Editing a minibinder against a DUF3224 protein

The starting design is a helical minibinder of 80 residues that sits against the strands and loops of its target, a DUF3224 domain-containing protein from Gammaproteobacteria.

Target: MELSGTFQITDWQENVDKELSDGAKLSTAVVQQSYTGDLTGSSEVRYQLCYDAHGDAIFVGFETLTLNADHAPAILVLQHSGAFKNGIASSQFTVVASSADASLLGRSGSFKSTEGGKAEYQLCMPRIG

Starting design: GSSASSRRLAELAPRIIALFRRLREDPNDNEAIFEAMRALAEFVRLGPSREEVRAVRREVRERARPSFILGWLFRSLRED

A model of the two together, with the target as the first chain:
Amino acid sequence: MELSGTFQITDWQENVDKELSDGAKLSTAVVQQSYTGDLTGSSEVRYQLCYDAHGDAIFVGFETLTLNADHAPAILVLQHSGAFKNGIASSQFTVVASSADASLLGRSGSFKSTEGGKAEYQLCMPRIG
Amino acid sequence: GSSASSRRLAELAPRIIALFRRLREDPNDNEAIFEAMRALAEFVRLGPSREEVRAVRREVRERARPSFILGWLFRSLRED
């Protein structure tokens, strides 16, 4: 059973850290996102990106996802490993911290970009019990 | 579809092209990013023909420098 939905980029700040040969580069991006669907809230993700000369990239990063909750926000930290190829961003991630629901620790998920600065995400649910 | 939708698509196309040009100059121009996100979402929602999509893609493809955010925005102009 999975949690799923969409997120929307709401702020994008990227800076080139190092120029490499033939247009390849290393960058850092700080990105704000809004989540809807089974996870509802907002996040900040900090990516490190390695672009090749063709503009494709691989990236890693940590995302802090703050979920709306009745009493206090629940916070997840996601560790991303992803690729940007032919205009498509995708990532596999793992929950590496969870403030409210320890059953989420170690769970995996993914996202794949769609149109309009949006992406679809999935996160494996803990057991229903 | 409708003539109102066709007129709106014709208004959106040059705006999208202009926004991609702004973003080539400054990929961190978040005002332009958000305007592009909104314009592209409306363009797609109105159901443009393959020809309408192709015309916009042609104008922005050479100008869509390899960058994460421009690639993400450019994907909205798929021809499928």
């Amino acid at each position: 059973m999975e949690l799923s939905g969409t997120f929307q980029i709401t702020d994008w700040q990227e800076n080139v850290d190092k120029e490499l040969s033939d247009g390849a580069k290393l960058s850092t991006a700080v990105v704000q996102q809004s989540y809807t669907g089974d996870l509802t809230g907002s996040s900040e993700v900090r990516y490190q990106l390695c672009y090749d000369a063709h503009g494709d990239a691989i990236f890693v990063g940590f995302e802090t996802l703050t979920l709306n909750a009745d009493h206090a926000p629940a916070i997840l930290v996601l560790q991303h490993s992803g690729a940007f190829k032919n205009g498509i961003a995708s990532s596999q991630f793992t929950v590496v911290a969870s403030s409210a629901d320890a059953s989420l620790l170690g769970r995996s998920g993914s996202f794949k970009s769609t149109e309009g600065g949006k992406a679809e995400y999935q996160l494996c649910m803990p057991r229903i019990g | 579809g409708s003539s109102a939708s066709s007129r709106r698509l014709a208004e959106l196309a040059p705006r999208i092209i202009a926004l991609f040009r702004r973003l080539r100059e400054d990929p961190n121009d978040n005002e332009a990013i958000f305007e592009a996100m909104r314009a592209l979402a409306e363009f797609v929602r109105l159901g443009p023909s393959r020809e309408e999509v192709r015309a916009v893609r042609r104008e922005v493809r050479e100008r869509a420098r390899p960058s994460f955010i421009l690639g993400w925005l450019f994907r909205s102009l798929r021809e499928d």

The binder's fourth helix sets Phe68 against a largely aromatic patch and Trp72 between the target's Ile9 and Gly117, while its second helix lies along target residues 9 to 12. All structures and binding changes here are computed, not measured.

Each trial edits the template, the best design so far. Edited residues are the binder's, and the partners they touch are the target's.

1. Asn30 hydrogen-bonds to the Trp12 backbone, and Phe68 rests against Trp12, Leu49, Phe59 and Phe84. Are glutamine in place of Asn30 and methionine in place of Phe68 likely to make the binder stickier? Prediction: yes, likely stickier, and this becomes the template. Gln30 loses its bond, but Met68 keeps those partners and its backbone bonds to Tyr51. Flexible methionine may fit better, though neither edit is isolated.

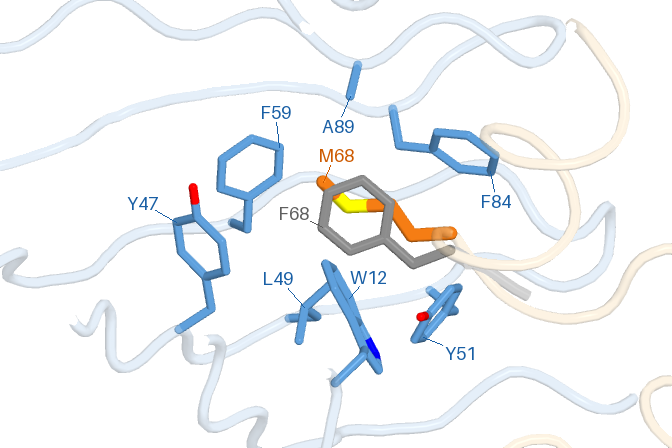
Methionine in place of Phe68 near Trp12 and Phe59, with the old side chain gray, the new orange and target residues blue. In every panel, a dashed line is a polar contact in that particular model; a bond that most other predictions lack is treated as absent in the text.

2. In the binder's loops, Asn28 grazes Val16 and the Pro66 backbone bonds to Lys25. Are threonine in place of Asn28 and glycine in place of Pro66 an improvement or a regression? Prediction: an improvement, and both carry forward. Thr28 meets Glu14, Gly66 keeps the bond, and the binder's Trp72 gains a backbone bond to Gly116. Added packing or a looser loop could be responsible.

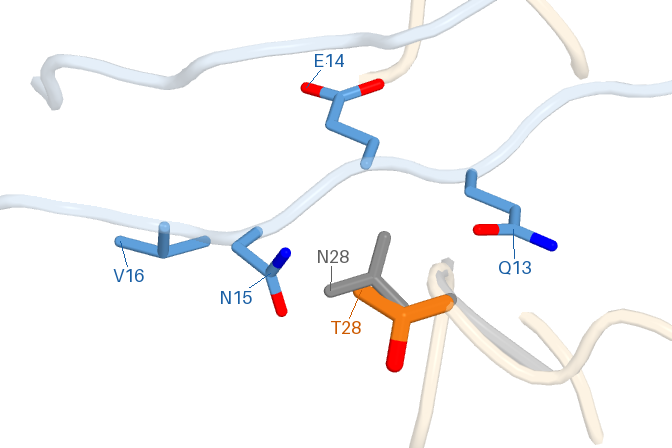
Threonine in place of Asn28, near Glu14 and Val16.

3. Gly66 bonds to Lys25, and Ser76 to the Gly116 backbone. Do tryptophan in place of Gly66 and histidine in place of Ser76 strengthen the hold? Prediction: no, binding gets far weaker. No reliable bound arrangement emerges, so crowding by the larger rings is only a guess.

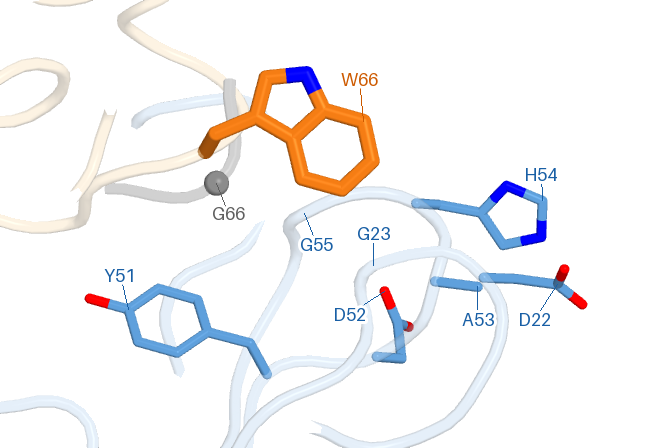
Tryptophan in place of Gly66, near Tyr51 and His54.

4. Gly66 holds Lys25, while Arg75 lies against Ile88, Thr114 and Glu115. Are glutamate in place of Gly66 and serine in place of Arg75 likely to make the binder stickier? Prediction: no, likely less sticky. The Lys25 bond survives, but Ser75 hardly reaches the target, suggesting that length matters there.

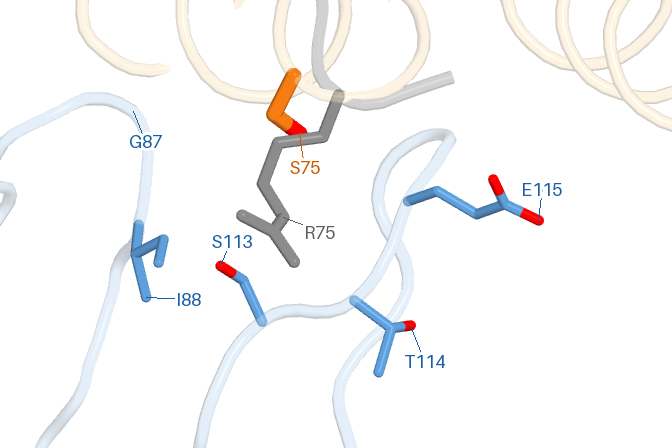
Serine in place of Arg75, near Ile88 and Glu115.

5. Thr28 touches Glu14, and Trp72 nestles among Phe7, Ile9, Ala89 and Phe111. Do arginine in place of Thr28 and glycine in place of Trp72 bring improvement or regression? Prediction: a large regression. The binder cannot be placed with confidence, plausibly because glycine leaves nothing to fill tryptophan's hydrophobic site.

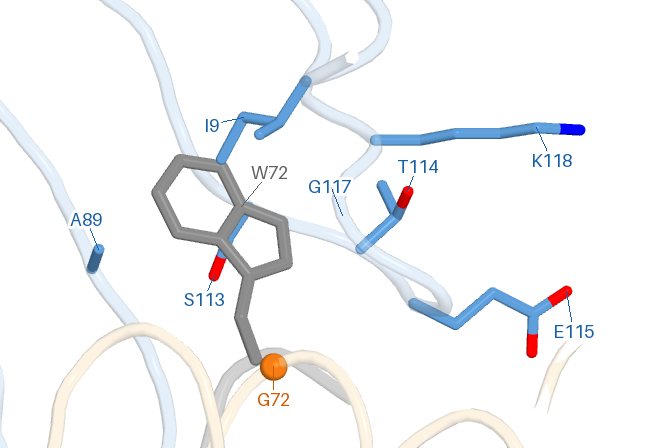
Glycine in place of Trp72, near Ile9 and Ala89.

6. Loop residue Arg65 brushes His54, and Leu73 rests on Gly116. Do histidine in place of Arg65 and tyrosine in place of Leu73 strengthen binding? Prediction: no, it gets weaker. His65 settles against His54 and Tyr73 bonds to the Ile9 backbone, but contacts with Asp11, Glu14 and Glu115 disappear elsewhere, perhaps outweighing these gains.

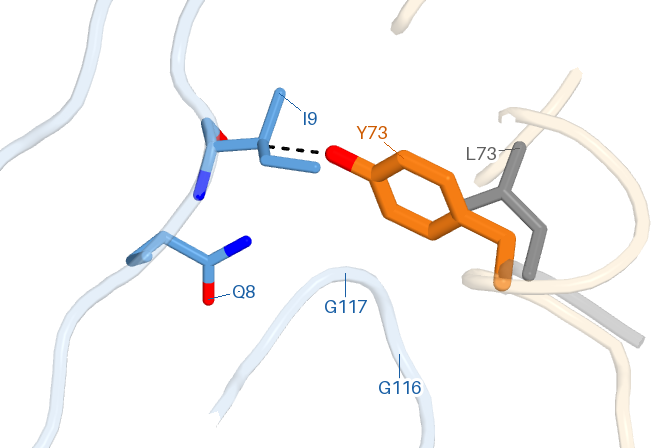
Tyrosine in place of Leu73, near Ile9 and Gly116.

7. Ser76 hydrogen-bonds to the Gly116 backbone. Is glycine in place of Ser76 likely to make the binder stickier? Prediction: no, likely less sticky. Gly76 only skims the target, and the bond is gone. The missing hydroxyl probably matters, and glycine may also loosen the helix.

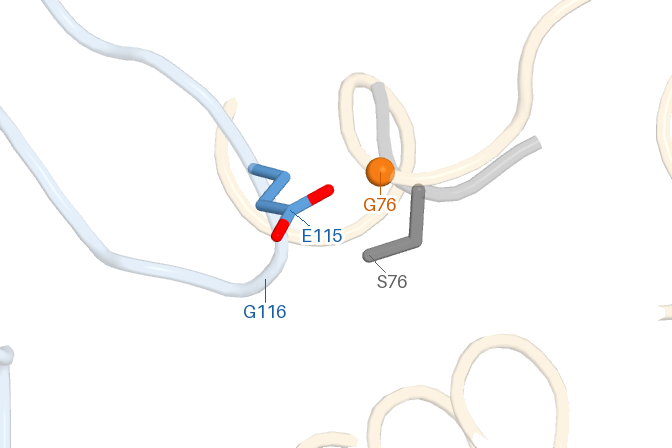
Glycine in place of Ser76, near Glu115 and Gly116.

8. Thr28 leans on Glu14, while Arg65 scarcely meets His54. Are valine in place of Thr28 and lysine in place of Arg65 an improvement or a regression? Prediction: neither; they perform on par, and the template stays. Val28 touches Glu14 and Asn15, and Lys65 has no lasting partner. Preserving threonine's branched shape and arginine's charge may suffice.

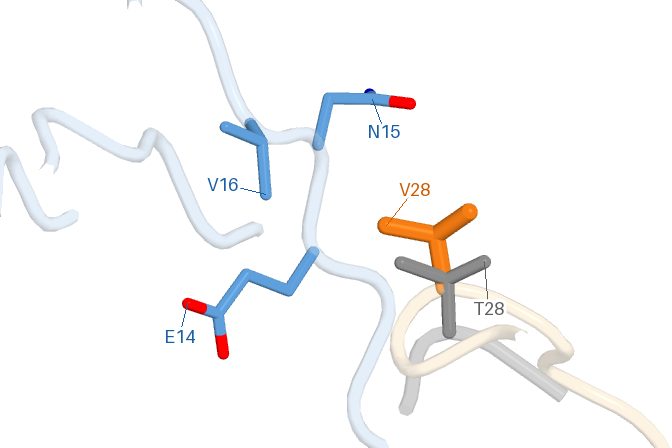
Valine in place of Thr28, near Glu14 and Asn15.

9. Met68 occupies the aromatic patch, and Arg75 reaches Ile88 and Glu115. Do phenylalanine in place of Met68 and glutamate in place of Arg75 strengthen the hold? Prediction: no, it gets far weaker. There is no dependable complex to inspect. Glutamate might repel Glu115, and the rigid ring might fit poorly.

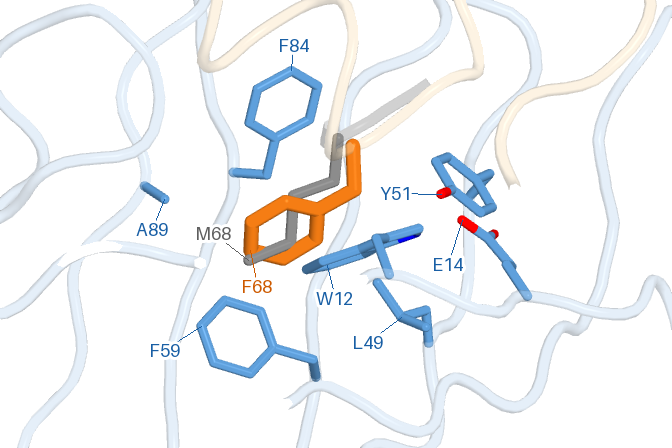
Phenylalanine in place of Met68, near Trp12 and Phe84.

10. Leu73 touches Gly116, and Arg75 supplements its packing with a bond to the Thr114 backbone. Are tyrosine in place of Leu73 and lysine in place of Arg75 likely to make the binder stickier? Prediction: no, likely less sticky. Tyr73 covers Gly116 and Gly117, but Lys75 retains only Ile88. Contacts with Asp11 and Glu14 vanish as in trial 6, so tyrosine may be shifting the binder.

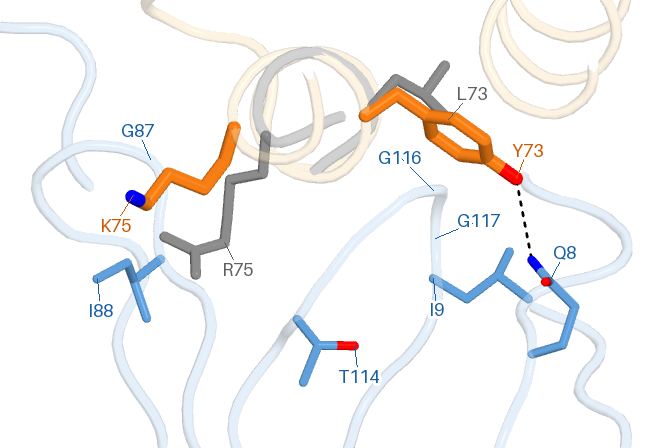
Tyrosine in place of Leu73 and lysine in place of Arg75, near Gly116 and Ile88.

11. Met68 bonds through its backbone to Tyr51, and Arg75 spans Ile88 and Glu115. Are proline in place of Met68 and alanine in place of Arg75 an improvement or a regression? Prediction: a large regression. No convincing placement is found. Both edits shorten packing side chains, and proline may distort the backbone.

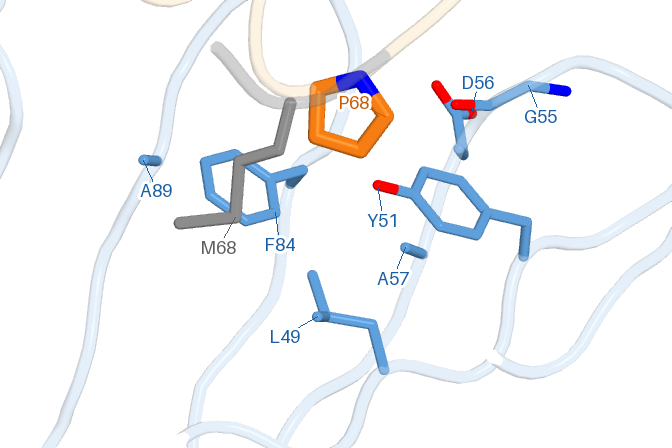
Proline in place of Met68, near Leu49 and Tyr51.

12. Gln30, on the second helix, hydrogen-bonds to Asp11. Does serine in place of Gln30 strengthen binding? Prediction: yes, greatly, and this becomes the template. Ser30 bonds to Gln13 and the Trp12 backbone. Its short side chain seems to hold a hydroxyl at a good distance from this strand, with little flexibility to lose.

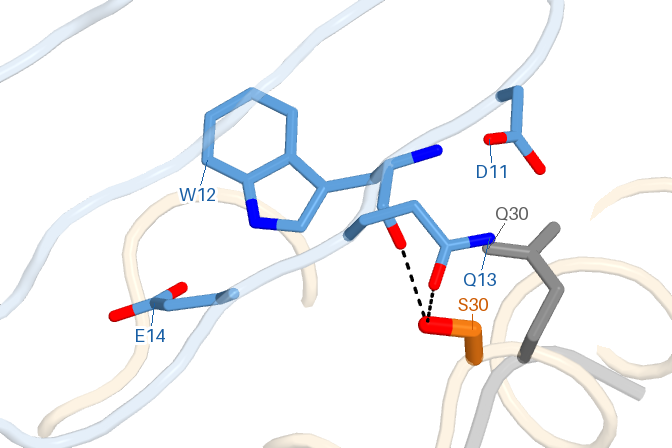
Serine in place of Gln30, near Trp12 and Gln13.

13. Phe34 grazes Thr10, while Gly71 barely reaches Phe84 and Gly87. Are leucine in place of Phe34 and glutamate in place of Gly71 likely to make the binder stickier? Prediction: yes, likely stickier, and both join the template. Leu34 remains peripheral, while Glu71 lies against Phe84. Glutamate may add packing and steady the helix, though the credit cannot be divided between the edits.

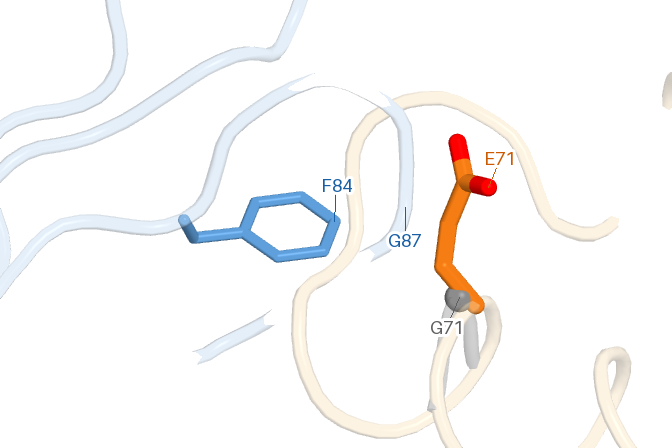
Glutamate in place of Gly71, near Phe84 and Gly87.

14. Leu73 sits against the target's loop at Gly116. Is arginine in place of Leu73 an improvement or a regression? Prediction: a large regression. Arg73 makes only glancing contacts, and the binder's Ser30 loses its Gln13 bond. A long, charged side chain probably seats poorly against this glycine loop.

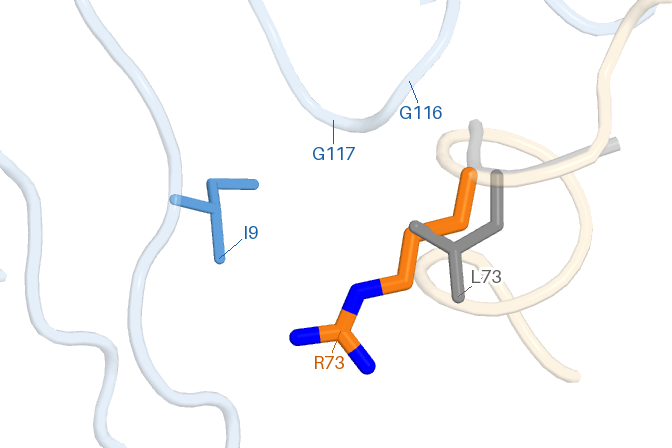
Arginine in place of Leu73, near Gly116 and Gly117.

15. Arg75 touches Ile88 and Glu115 and bonds to the Thr114 backbone. Does methionine in place of Arg75 strengthen the hold? Prediction: no, binding stays roughly where it was, and arginine remains. Met75 keeps only the Glu115 contact, suggesting that reach matters more than positive charge or the hydrogen bond.

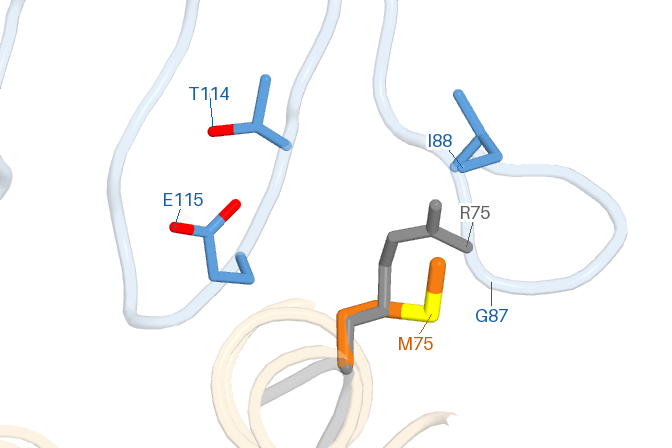
Methionine in place of Arg75, near Thr114 and Glu115.

16. Gly66 now only brushes Lys25, Tyr51 and Gly55, while Trp72 fills the site around Ile9 and Phe111. Are asparagine in place of Gly66 and histidine in place of Trp72 likely to make the binder stickier? Prediction: no, likely far less sticky. Asn66 bonds to Gly23, Lys25 and Gly55, but His72 touches only Glu115 and Gly117. New hydrogen bonds apparently cannot replace the larger ring's hydrophobic packing.

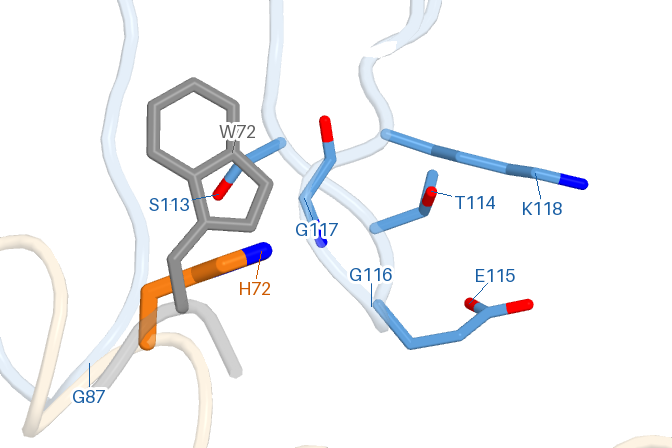
Histidine in place of Trp72, near Glu115 and Gly117.

17. Met68 sits in the aromatic patch, bonded to Tyr51, and Leu73 meets Gly116. Are phenylalanine in place of Met68 and isoleucine in place of Leu73 an improvement or a regression? Prediction: a large regression. Phe68 keeps the packing without the bond, Ile73 scarcely reaches Gly116, and the binder's Trp72 loses Phe111. Either change in shape could unsettle the helix's fit.

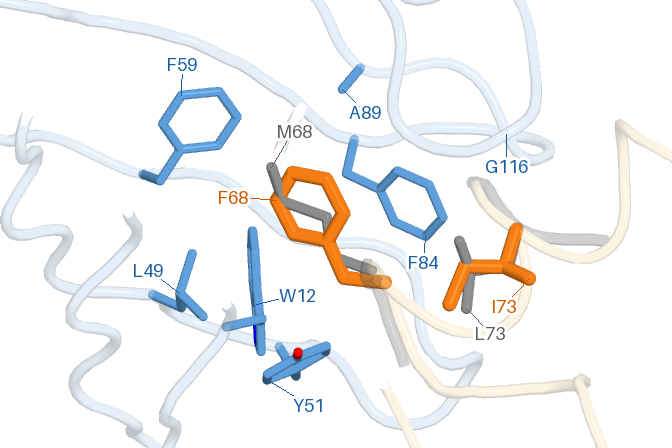
Phenylalanine in place of Met68 and isoleucine in place of Leu73, near Tyr51 and Gly116.

The best design comes from trial 13 and is predicted to bind far better than the start, with a confidently modelled interface. Its new residues are Thr28, Ser30, Leu34, Gly66, Met68 and Glu71.

Final design: GSSASSRRLAELAPRIIALFRRLREDPTDSEAILEAMRALAEFVRLGPSREEVRAVRREVRERARGSMILEWLFRSLRED

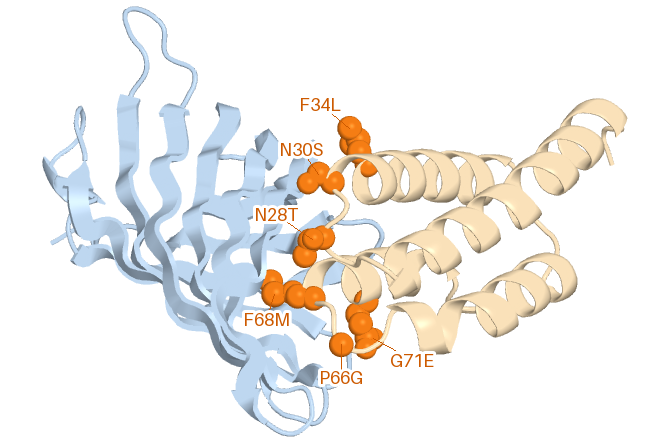
The final complex, with the target pale blue, the binder pale orange and side chains that differ from the start as orange spheres.

What does this target want? The predictions favor a binder helix with tryptophan at 72 for the hydrophobic site and flexible methionine at 68 for the aromatic patch, supported by Ile69 and Glu71. Facing the target's residues 114 to 117, they favor leucine at 73, a long side chain such as arginine or methionine at 75, and serine at 76. Along the target's Trp12 strand, serine at binder position 30 gives the clearest single gain, and either threonine or valine suits 28. They argue against arginine at 73 and glycine at 76 and, less certainly because those edits come in pairs, against shrinking 72 or 75, phenylalanine or proline at 68, and tyrosine or isoleucine at 73.